A patch that mixes acidic and oily groups poses a double problem for a binder, which must cover the nonpolar surface while leaving nearby carboxylates with water or polar partners. The target here, an HTH cro/C1-type domain-containing protein, presents such a patch across its helices and loops, and the binder is a nanobody. All structures and binding effects below are computed, and none was measured.

Target sequence: MEKLKNVHPGEILLEEFLRPMNISQNGLARAIGVSPRRINEIVLGKRAITADTALRLAKALGTSVQFWMGLQDEYDLREAQGIIASQLDSIQRLAA

Starting nanobody: EVQLVESGGGVVQPGGSLRLSCAASGFTISNDLMYWYRQAAGIERELIASITMRGKARYVDSVKGRFTISRDNSENTMYLQMNSLRAEDTGLYYCASFSVQPPALTRGDFKYWGQGTLVTVSS

Computed backbone of the complex, before any changes:
């Protein structure tokens, strides 16, 4: 099945928030009290947005926490579905 | 009350065109990621196009060049222009939004869905 590119929440952070707002990755890290490495790894798609990070981003960027957590959940779900598709096909619905 | 309502579906011949609309009420789409999904009979719902708050569009290869997603924040509406329709494009088309600030935080809903509009491509 053809699939749309799975977009990591870090791409949304960079392209839809940081770039338009003229905020550097280092500037964000300072503003929310985390290491620049954490922000860079999220933007590169190498690190998940945890609840801790989501709370900090929500405060600084004026979003809900659920926005970041939801984007991460959708990303993780789509990645997992891509990996275990054939295994899922073999699972039967349990009888009531 | 928060709603997404799709419209514009119908019966069309191969090669034809349709324009789907996804109108939002109870919230504004200006800060939302917006999506179109398609569901053919007996198949799981599949994401076919997305558009960001700033208008960056993405498409699956099977619709790229034929479908165009767009948004009009002043009309609080997202569109899907479907050209060069094929029989395999037949299905229910759903819009969805992923809100930056959901209007009902106590519900915990992060993605709102429409009811679907049917597109039938047949000779």
């Amino acid at each position: 099945m053809e699939k749309l590119k799975n977009v990591h929440p870090g791409e949304i952070l960079l392209e839809e928030f940081l770039r338009p707002m003229n905020i550097s990755q280092n500037g964000l890290a300072r503003a929310i009290g985390v290491s620049p490495r954490r922000i860079n790894e999220i933007v590169l798609g190498k690190r998940a947005i945890t609840a801790d990070t989501a709370l900090r981003l929500a405060k600084a960027l004026g979003t809900s926490v659920q926005f970041w957590m939801g984007l991460q959940d959708e990303y993780d779900l789509r990645e997992a579905q891509g990996i275990i598709a054939s295994q899922l096909d073999s699972i039967q619905r349990l009888a009531a | 009350e928060v709603q997404l309502v799709e419209s514009g579906g119908g019966v069309v011949q191969p090669g034809g065109s349709l324009r789907l609309s996804c109108a939002a009420s109870g919230f504004t789409i200006s800060n939302d990621l917006m999506y179109w999904y398609r569901q053919a009979a007996g198949i799981e719902r599949e994401l076919i196009a997305s558009i960001t708050m700033r208008g960056k569009a993405r498409y699956v290869d099977s619709v790229k060049g034929r479908f165009t997603i767009s948004r009009d924040n002043s009309e609080n509406t997202m569109y899907l222009q479907m050209n060069s329709l094929r029989a395999e494009d037949t299905g229910l088309y759903y819009c969805a939004s992923f809100s930056v600030q959901p209007p009902a935080l106590t519900r915990g809903d992060f993605k709102y869905w429409g009811q679907g509009t049917l597109v039938t491509v047949s000779s």

Residues are numbered sequentially along each chain, without an antibody numbering scheme. Each trial edits the working design, the best nanobody so far.

## Trial 1: S50G, R58F, S99M

With S50G and R58F in CDR2 and S99M in CDR3, predicted binding is weaker. Arg58 originally lies against target Val7 and pairs with Glu11, while both serines only graze the target. The variant cannot be placed reliably, so the cause is unclear, and the starting design stays.

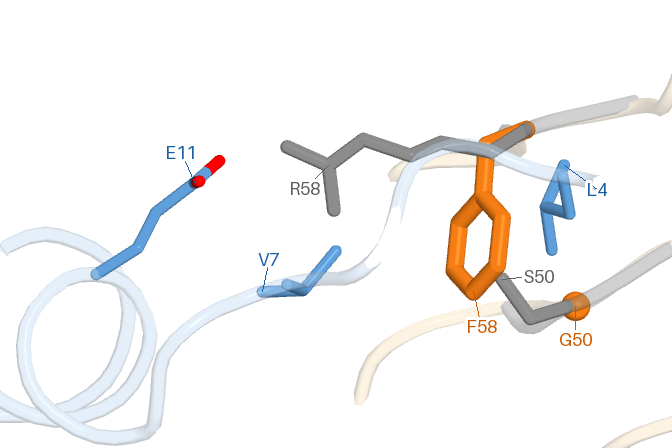
R58F and S50G laid onto the earlier pose near target Leu4, Val7 and Glu11, with old side chains gray, new ones orange and target residues blue. Only one of the repeated predictions is pictured each time, with dashes for its possible hydrogen bonds; the discussion ignores those that don't recur across predictions.

## Trial 2: F98V

F98V in CDR3 is predicted to boost binding greatly. Phe98 covers target Phe67, Gly70 and Leu71. Valine keeps only Phe67, but binder Phe110 now reaches Gly70 and Leu71, and binder Leu33 reaches Leu71. The smaller side chain probably lets its neighbours settle against this helix. Val98 enters the working design.

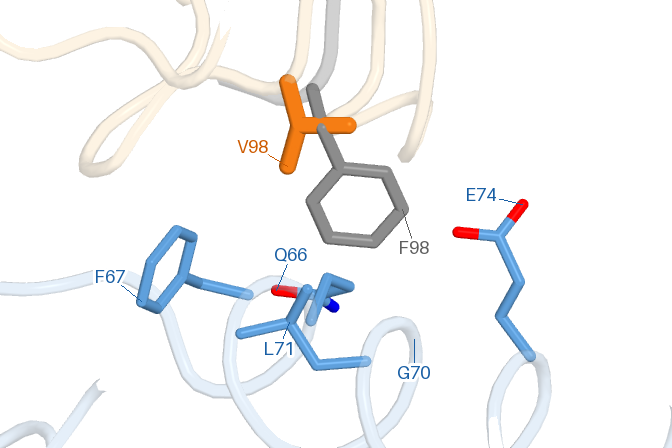
F98V beside target Phe67, Gly70 and Leu71.

## Trial 3: D32S, R54V, P102N

D32S, R54V and P102N alter one residue in each CDR, and computed binding goes up. Val54 preserves arginine's backbone hydrogen bond to target Glu16 and its packing against Glu16 and Pro20. Binder Met53 gains a backbone bond to Glu16, a possible source of the improvement, although Leu33 leaves target Leu71. Neither Ser32 nor Asn102 makes a lasting contact. All three edits carry forward.

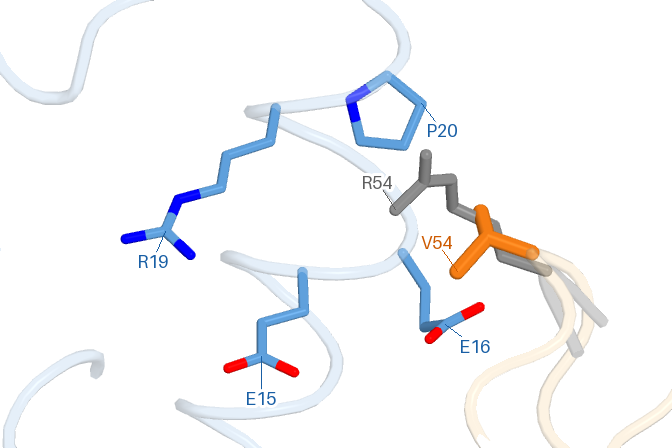
R54V beside target Glu16 and Pro20.

## Trial 4: K56Q, S99T, F110T

Combining K56Q in CDR2 with S99T and F110T in CDR3 has a strongly negative predicted effect. Lys56's salt bridges to target Glu11 and Glu15 vanish, and the nanobody shifts. Where Phe110 rests on target Gly70, Leu71 and Glu74, Thr110 instead meets Ile12 and Glu16. Lost charge pairing may contribute, and the edits are dropped.

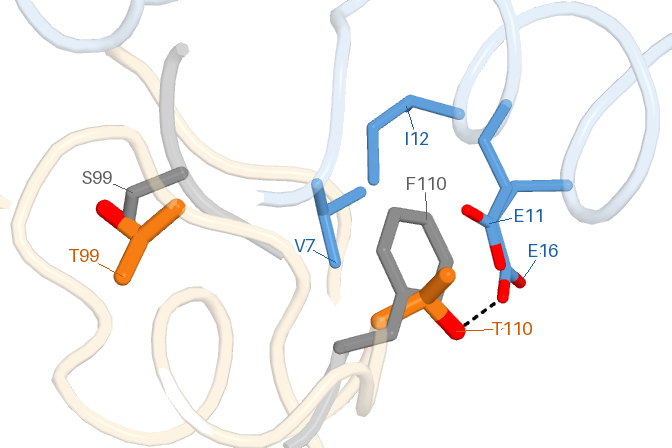
F110T and S99T near target Ile12 and Glu16, with the old binder laid onto the new pose.

## Trial 5: V54A, S99D, V100I

After V54A in CDR2 and S99D and V100I in CDR3, computed binding goes down. Ala54 keeps its backbone bond but loses the packing against target Glu16 and Pro20. Asp99 puts a charge near nonpolar target Phe67, and Ile100 trades target Thr63 for Phe17 while losing one bond to Ser64. Any of these could cost, and none is kept.

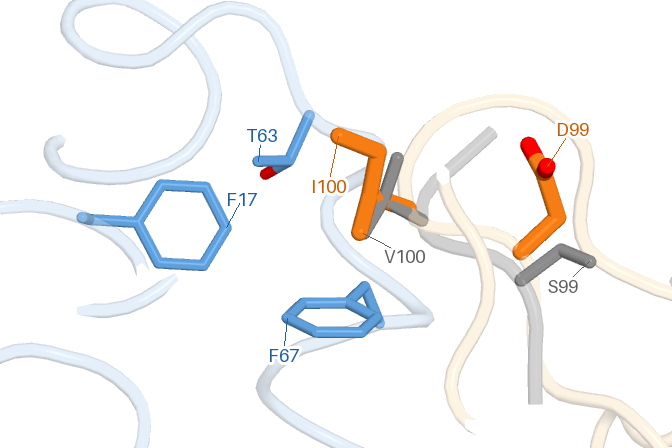
V100I and S99D near target Phe17, Thr63 and Phe67.

## Trial 6: S50I, T52H, F110V

The variant with S50I and T52H in CDR2, plus F110V, is expected to be a much weaker binder. His52 retains threonine's hydrogen bond to target Glu16, but Val110 reaches only Gly70. Binder Lys56 also loses target Glu11, and Val54 its packing on Glu16, suggesting a disturbed CDR2. The working design stands.

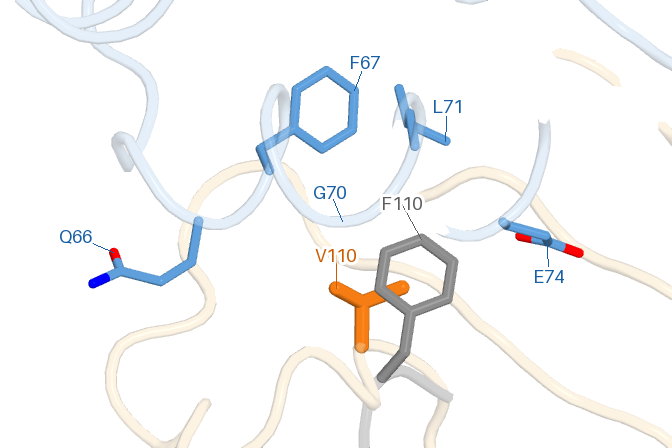
F110V beside target Gly70, Leu71 and Glu74.

## Trial 7: Y59F, V100P, P103S

Y59F in CDR2 with V100P and P103S in CDR3 leaves predicted binding about the same. Proline keeps valine's contacts with target Thr63 and Phe67 and the main-chain bond to Ser64, and adds Phe17, so a compact ring apparently fits. Binder positions 59 and 103 remain peripheral. Nothing carries forward.

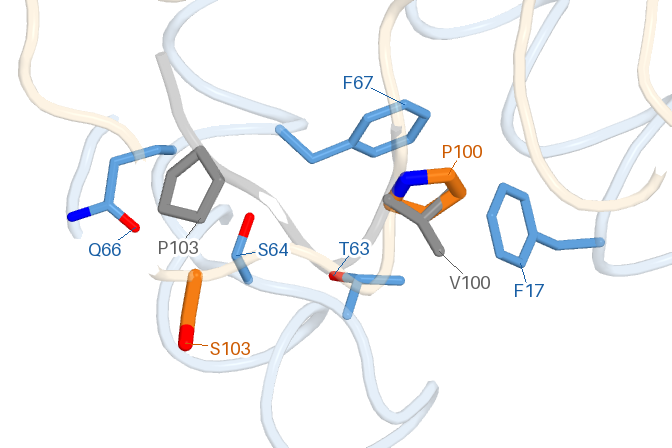
V100P and P103S near target Phe17, Thr63, Ser64 and Phe67.

## Trial 8: R58E, V100T, F110P

For R58E, V100T and F110P, the predicted effect is roughly neutral. Thr100, shaped like valine, keeps the same packing. Yet Glu58 gives up the salt bridge to target Glu11, Pro110 holds no stable contact, and binder Lys111 parts from target Glu74. The contacts do not explain why these losses cost so little. The edits are not adopted.

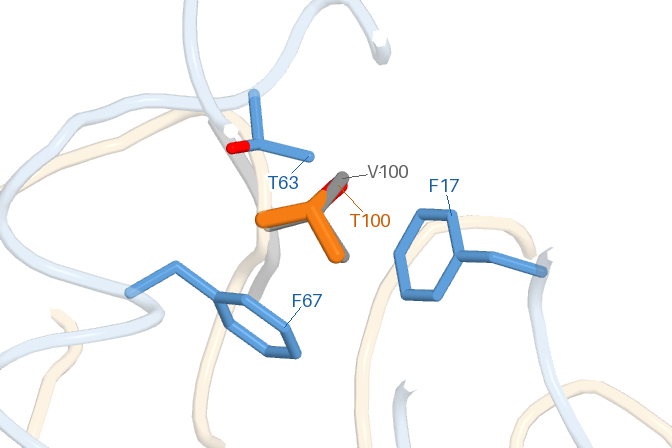
V100T beside target Phe17, Thr63 and Phe67.

## Trial 9: M53H, R58S, V100L

M53H and R58S in CDR2, together with V100L, are predicted to diminish binding sharply. In the working design, which stays, Met53 lies on target Glu16 and Phe17, and Val100 on Thr63 and Phe67. Polar histidine or differently branched leucine may fit poorly there, but no dependable model of the complex emerges.

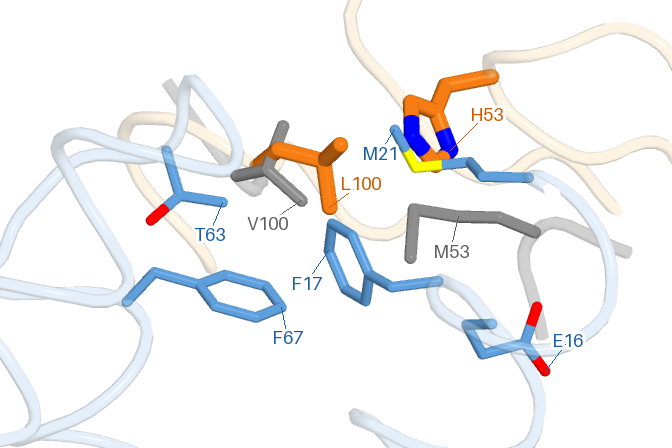
V100L and M53H near target Glu16, Phe17, Thr63 and Phe67.

## Trial 10: K56N, Q101D, F110L

With K56N and the CDR3 edits Q101D and F110L, predicted binding is weaker. Neutral Asn56 cannot replace lysine's salt bridges, Asp101 loses glutamine's hydrogen bond to the backbone of target Gly62, and Leu110 retains only target Gly70. The interface thins in three places at once, and the variant is set aside.

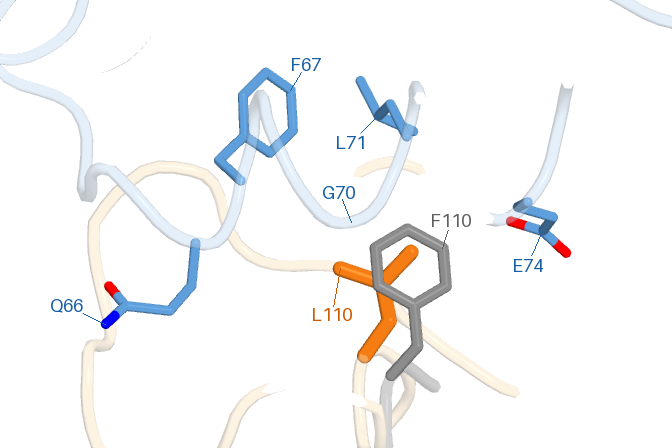
F110L beside target Gly70, Leu71 and Glu74.

## Trial 11: L33F, V54K, Y59F

L33F in CDR1 joins V54K and Y59F in CDR2, and computed binding goes down steeply. Lys54 gains a bond to the backbone of target Glu15 but loses Pro20. Residue 33 moves from target Phe67 to Ile12 and Leu71, while binder Phe110 loses Leu71 and Glu74, perhaps crowded by the new ring. The edits are discarded.

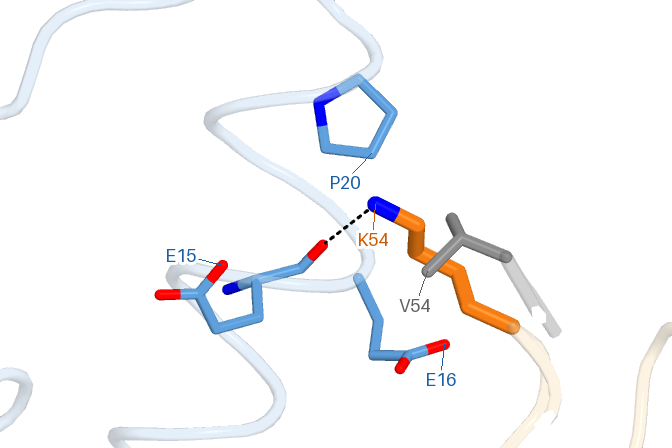
V54K beside target Glu15, Glu16 and Pro20.

## Trial 12: V100I

V100I alone leaves computed binding essentially unchanged. Isoleucine holds target Thr63, Phe67 and the main-chain bond to Ser64, and also reaches Phe17 without evident benefit. This points to V54A or S99D as the likelier liability in trial 5. The working design keeps valine.

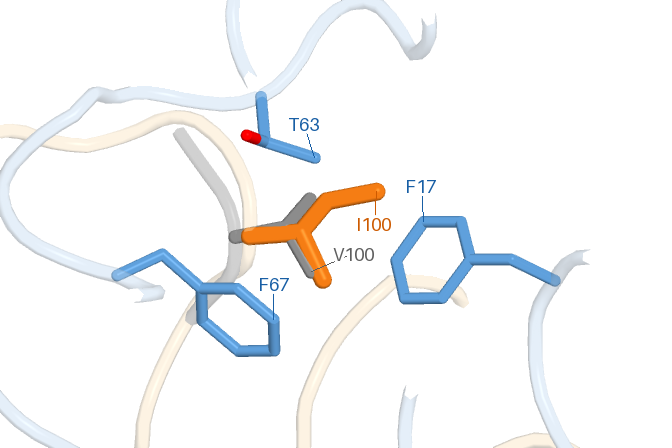
V100I beside target Phe17, Thr63 and Phe67.

## Trial 13: R58V, V100L, K111Y

R58V with the CDR3 edits V100L and K111Y makes predicted binding far weaker. The edits remove the charges that pair with target Glu11 and Glu74, and the variant has no trustworthy placement. Trial 8 tolerates losing both bridges, so suspicion falls on Leu100, shared with trial 9, though it is never tested alone. None is retained.

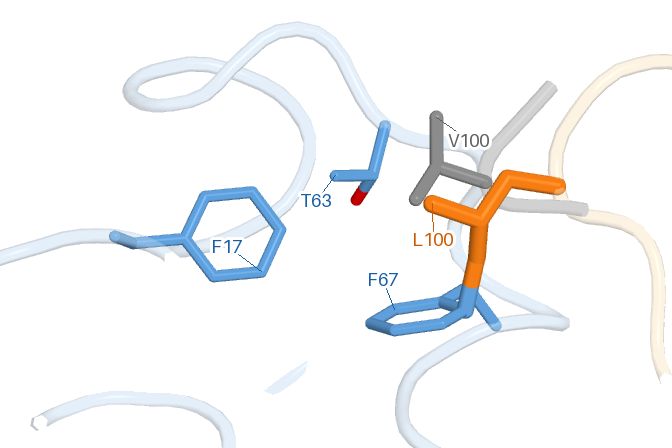
V100L beside target Phe17, Thr63 and Phe67.

## Trial 14: V54E, V100D, L105Q

For V54E in CDR2 with V100D and L105Q in CDR3, the predicted effect is strongly negative. The nanobody docks differently: residue 54 leaves target Glu16 for Gly62, residue 100 moves to Gly70, and residue 105 leaves Gln66. Carboxylates probably suit neither the acidic neighbourhood of Glu16 nor the ring of Phe67. The working design is unchanged.

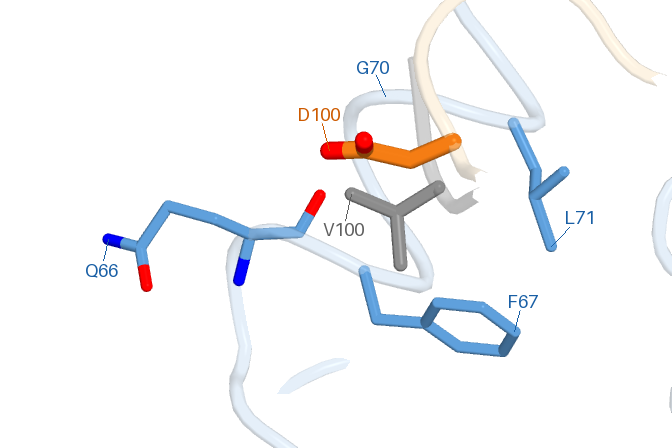
V100D near target Phe67 and Gly70, with the old binder laid onto the new pose.

## Trial 15: F110Y

The F110Y variant is expected to bind about as well as the working design. Tyrosine still covers target Gly70 and Leu71 and adds a hydrogen bond to Glu74, which may only repay the cost of taking both groups from water. Phe110 stays.

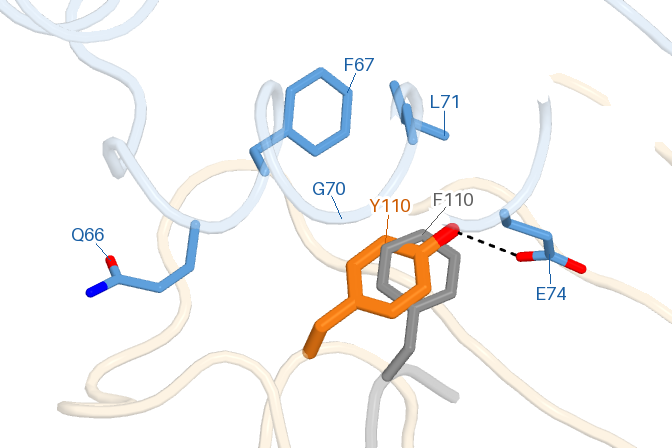
F110Y beside target Gly70, Leu71 and Glu74.

## Trial 16: S50G, K56P, P103N

S50G, K56P and P103N are together predicted to diminish binding. The nanobody takes another orientation, with none of the new residues in steady contact. Losing Lys56's salt bridges is a plausible cause, though glycine and proline could also reshape CDR2. These edits are left behind.

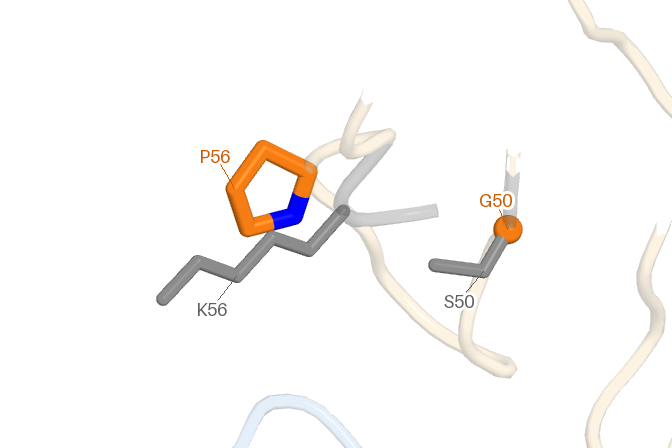
K56P and S50G, with the old binder laid onto the new pose.

## Trial 17: L33D, V100W, Q101L

With L33D in CDR1 and V100W and Q101L in CDR3, the nanobody is expected to be a far weaker binder. Its position is uncertain, but Asp33 would bring charge to target Phe67, Trp100 may be too bulky for valine's place, and leucine lacks the amide with which Gln101 bonds to target Gly62. The variant is dropped.

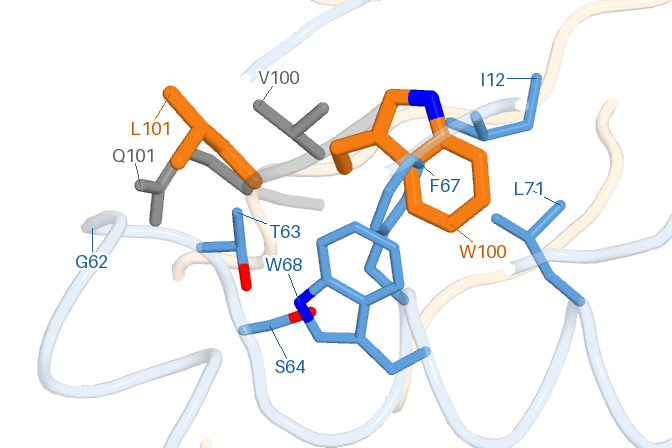
V100W and Q101L laid onto the earlier pose near target Gly62, Thr63 and Phe67.

## Trial 18: V100I, P103T, R107P

V100I, P103T and R107P all lie in CDR3, and predicted binding is stronger. Ile100 keeps valine's contacts, Thr103 only brushes target Ser64 and Gln66, and position 107 has no lasting contact before or after. Binder Asn102 gains a backbone hydrogen bond to Ser64. Since V100I alone is neutral, the other edits may help by adjusting the loop's shape. All three are kept.

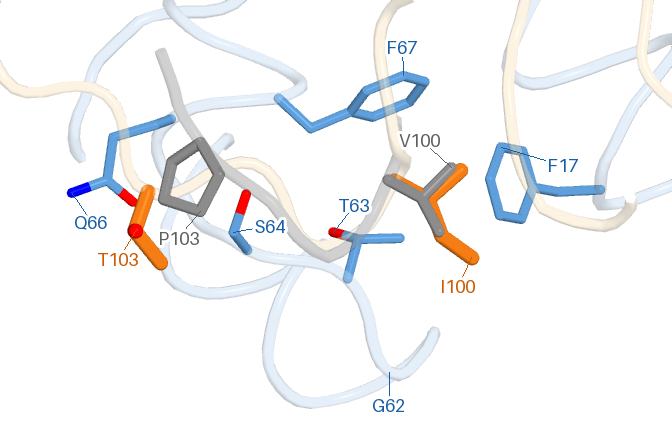
V100I and P103T near target Thr63, Ser64, Gln66 and Phe67.

## The resulting design

The best design overall carries D32S, R54V, F98V, V100I, P102N, P103T and R107P. Its predicted binding is much stronger than that of the start, and its interface is modelled with confidence.

Final nanobody: EVQLVESGGGVVQPGGSLRLSCAASGFTISNSLMYWYRQAAGIERELIASITMVGKARYVDSVKGRFTISRDNSENTMYLQMNSLRAEDTGLYYCASVSIQNTALTPGDFKYWGQGTLVTVSS

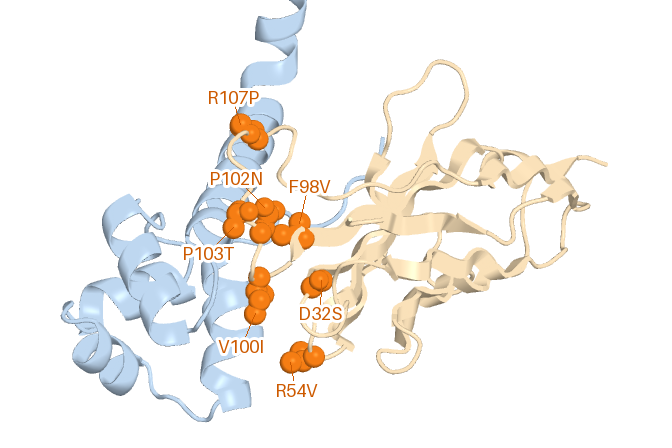
The whole final complex, with the target pale blue, the binder pale orange and side chains that differ from the start as orange spheres.

## What this target wants

On the acidic side, the predictions favor a CDR2 that hydrogen-bonds to target Glu16 through Thr52 and the backbones of Met53 and Val54, with a positive Lys56 near Glu11. Every variant replacing that lysine fares worse, though always alongside other edits. Arg58's salt bridge appears more dispensable.

Around target Phe67, they favor modest nonpolar side chains: Leu33, Val98, and valine or isoleucine at 100, where proline and threonine also seem tolerated. Shrinking residue 98 is the one gain isolated to a single edit. CDR3 adds hydrogen bonds to target Gly62 and Ser64, and phenylalanine or tyrosine at 110 covers Gly70 and Leu71, although one variant manages without either.

The predictions argue against phenylalanine at 98. Less certainly, because the edits come in groups, they also disfavor phenylalanine at 33, leucine or tryptophan at 100, and acidic side chains at 33, 54 and 99 to 101.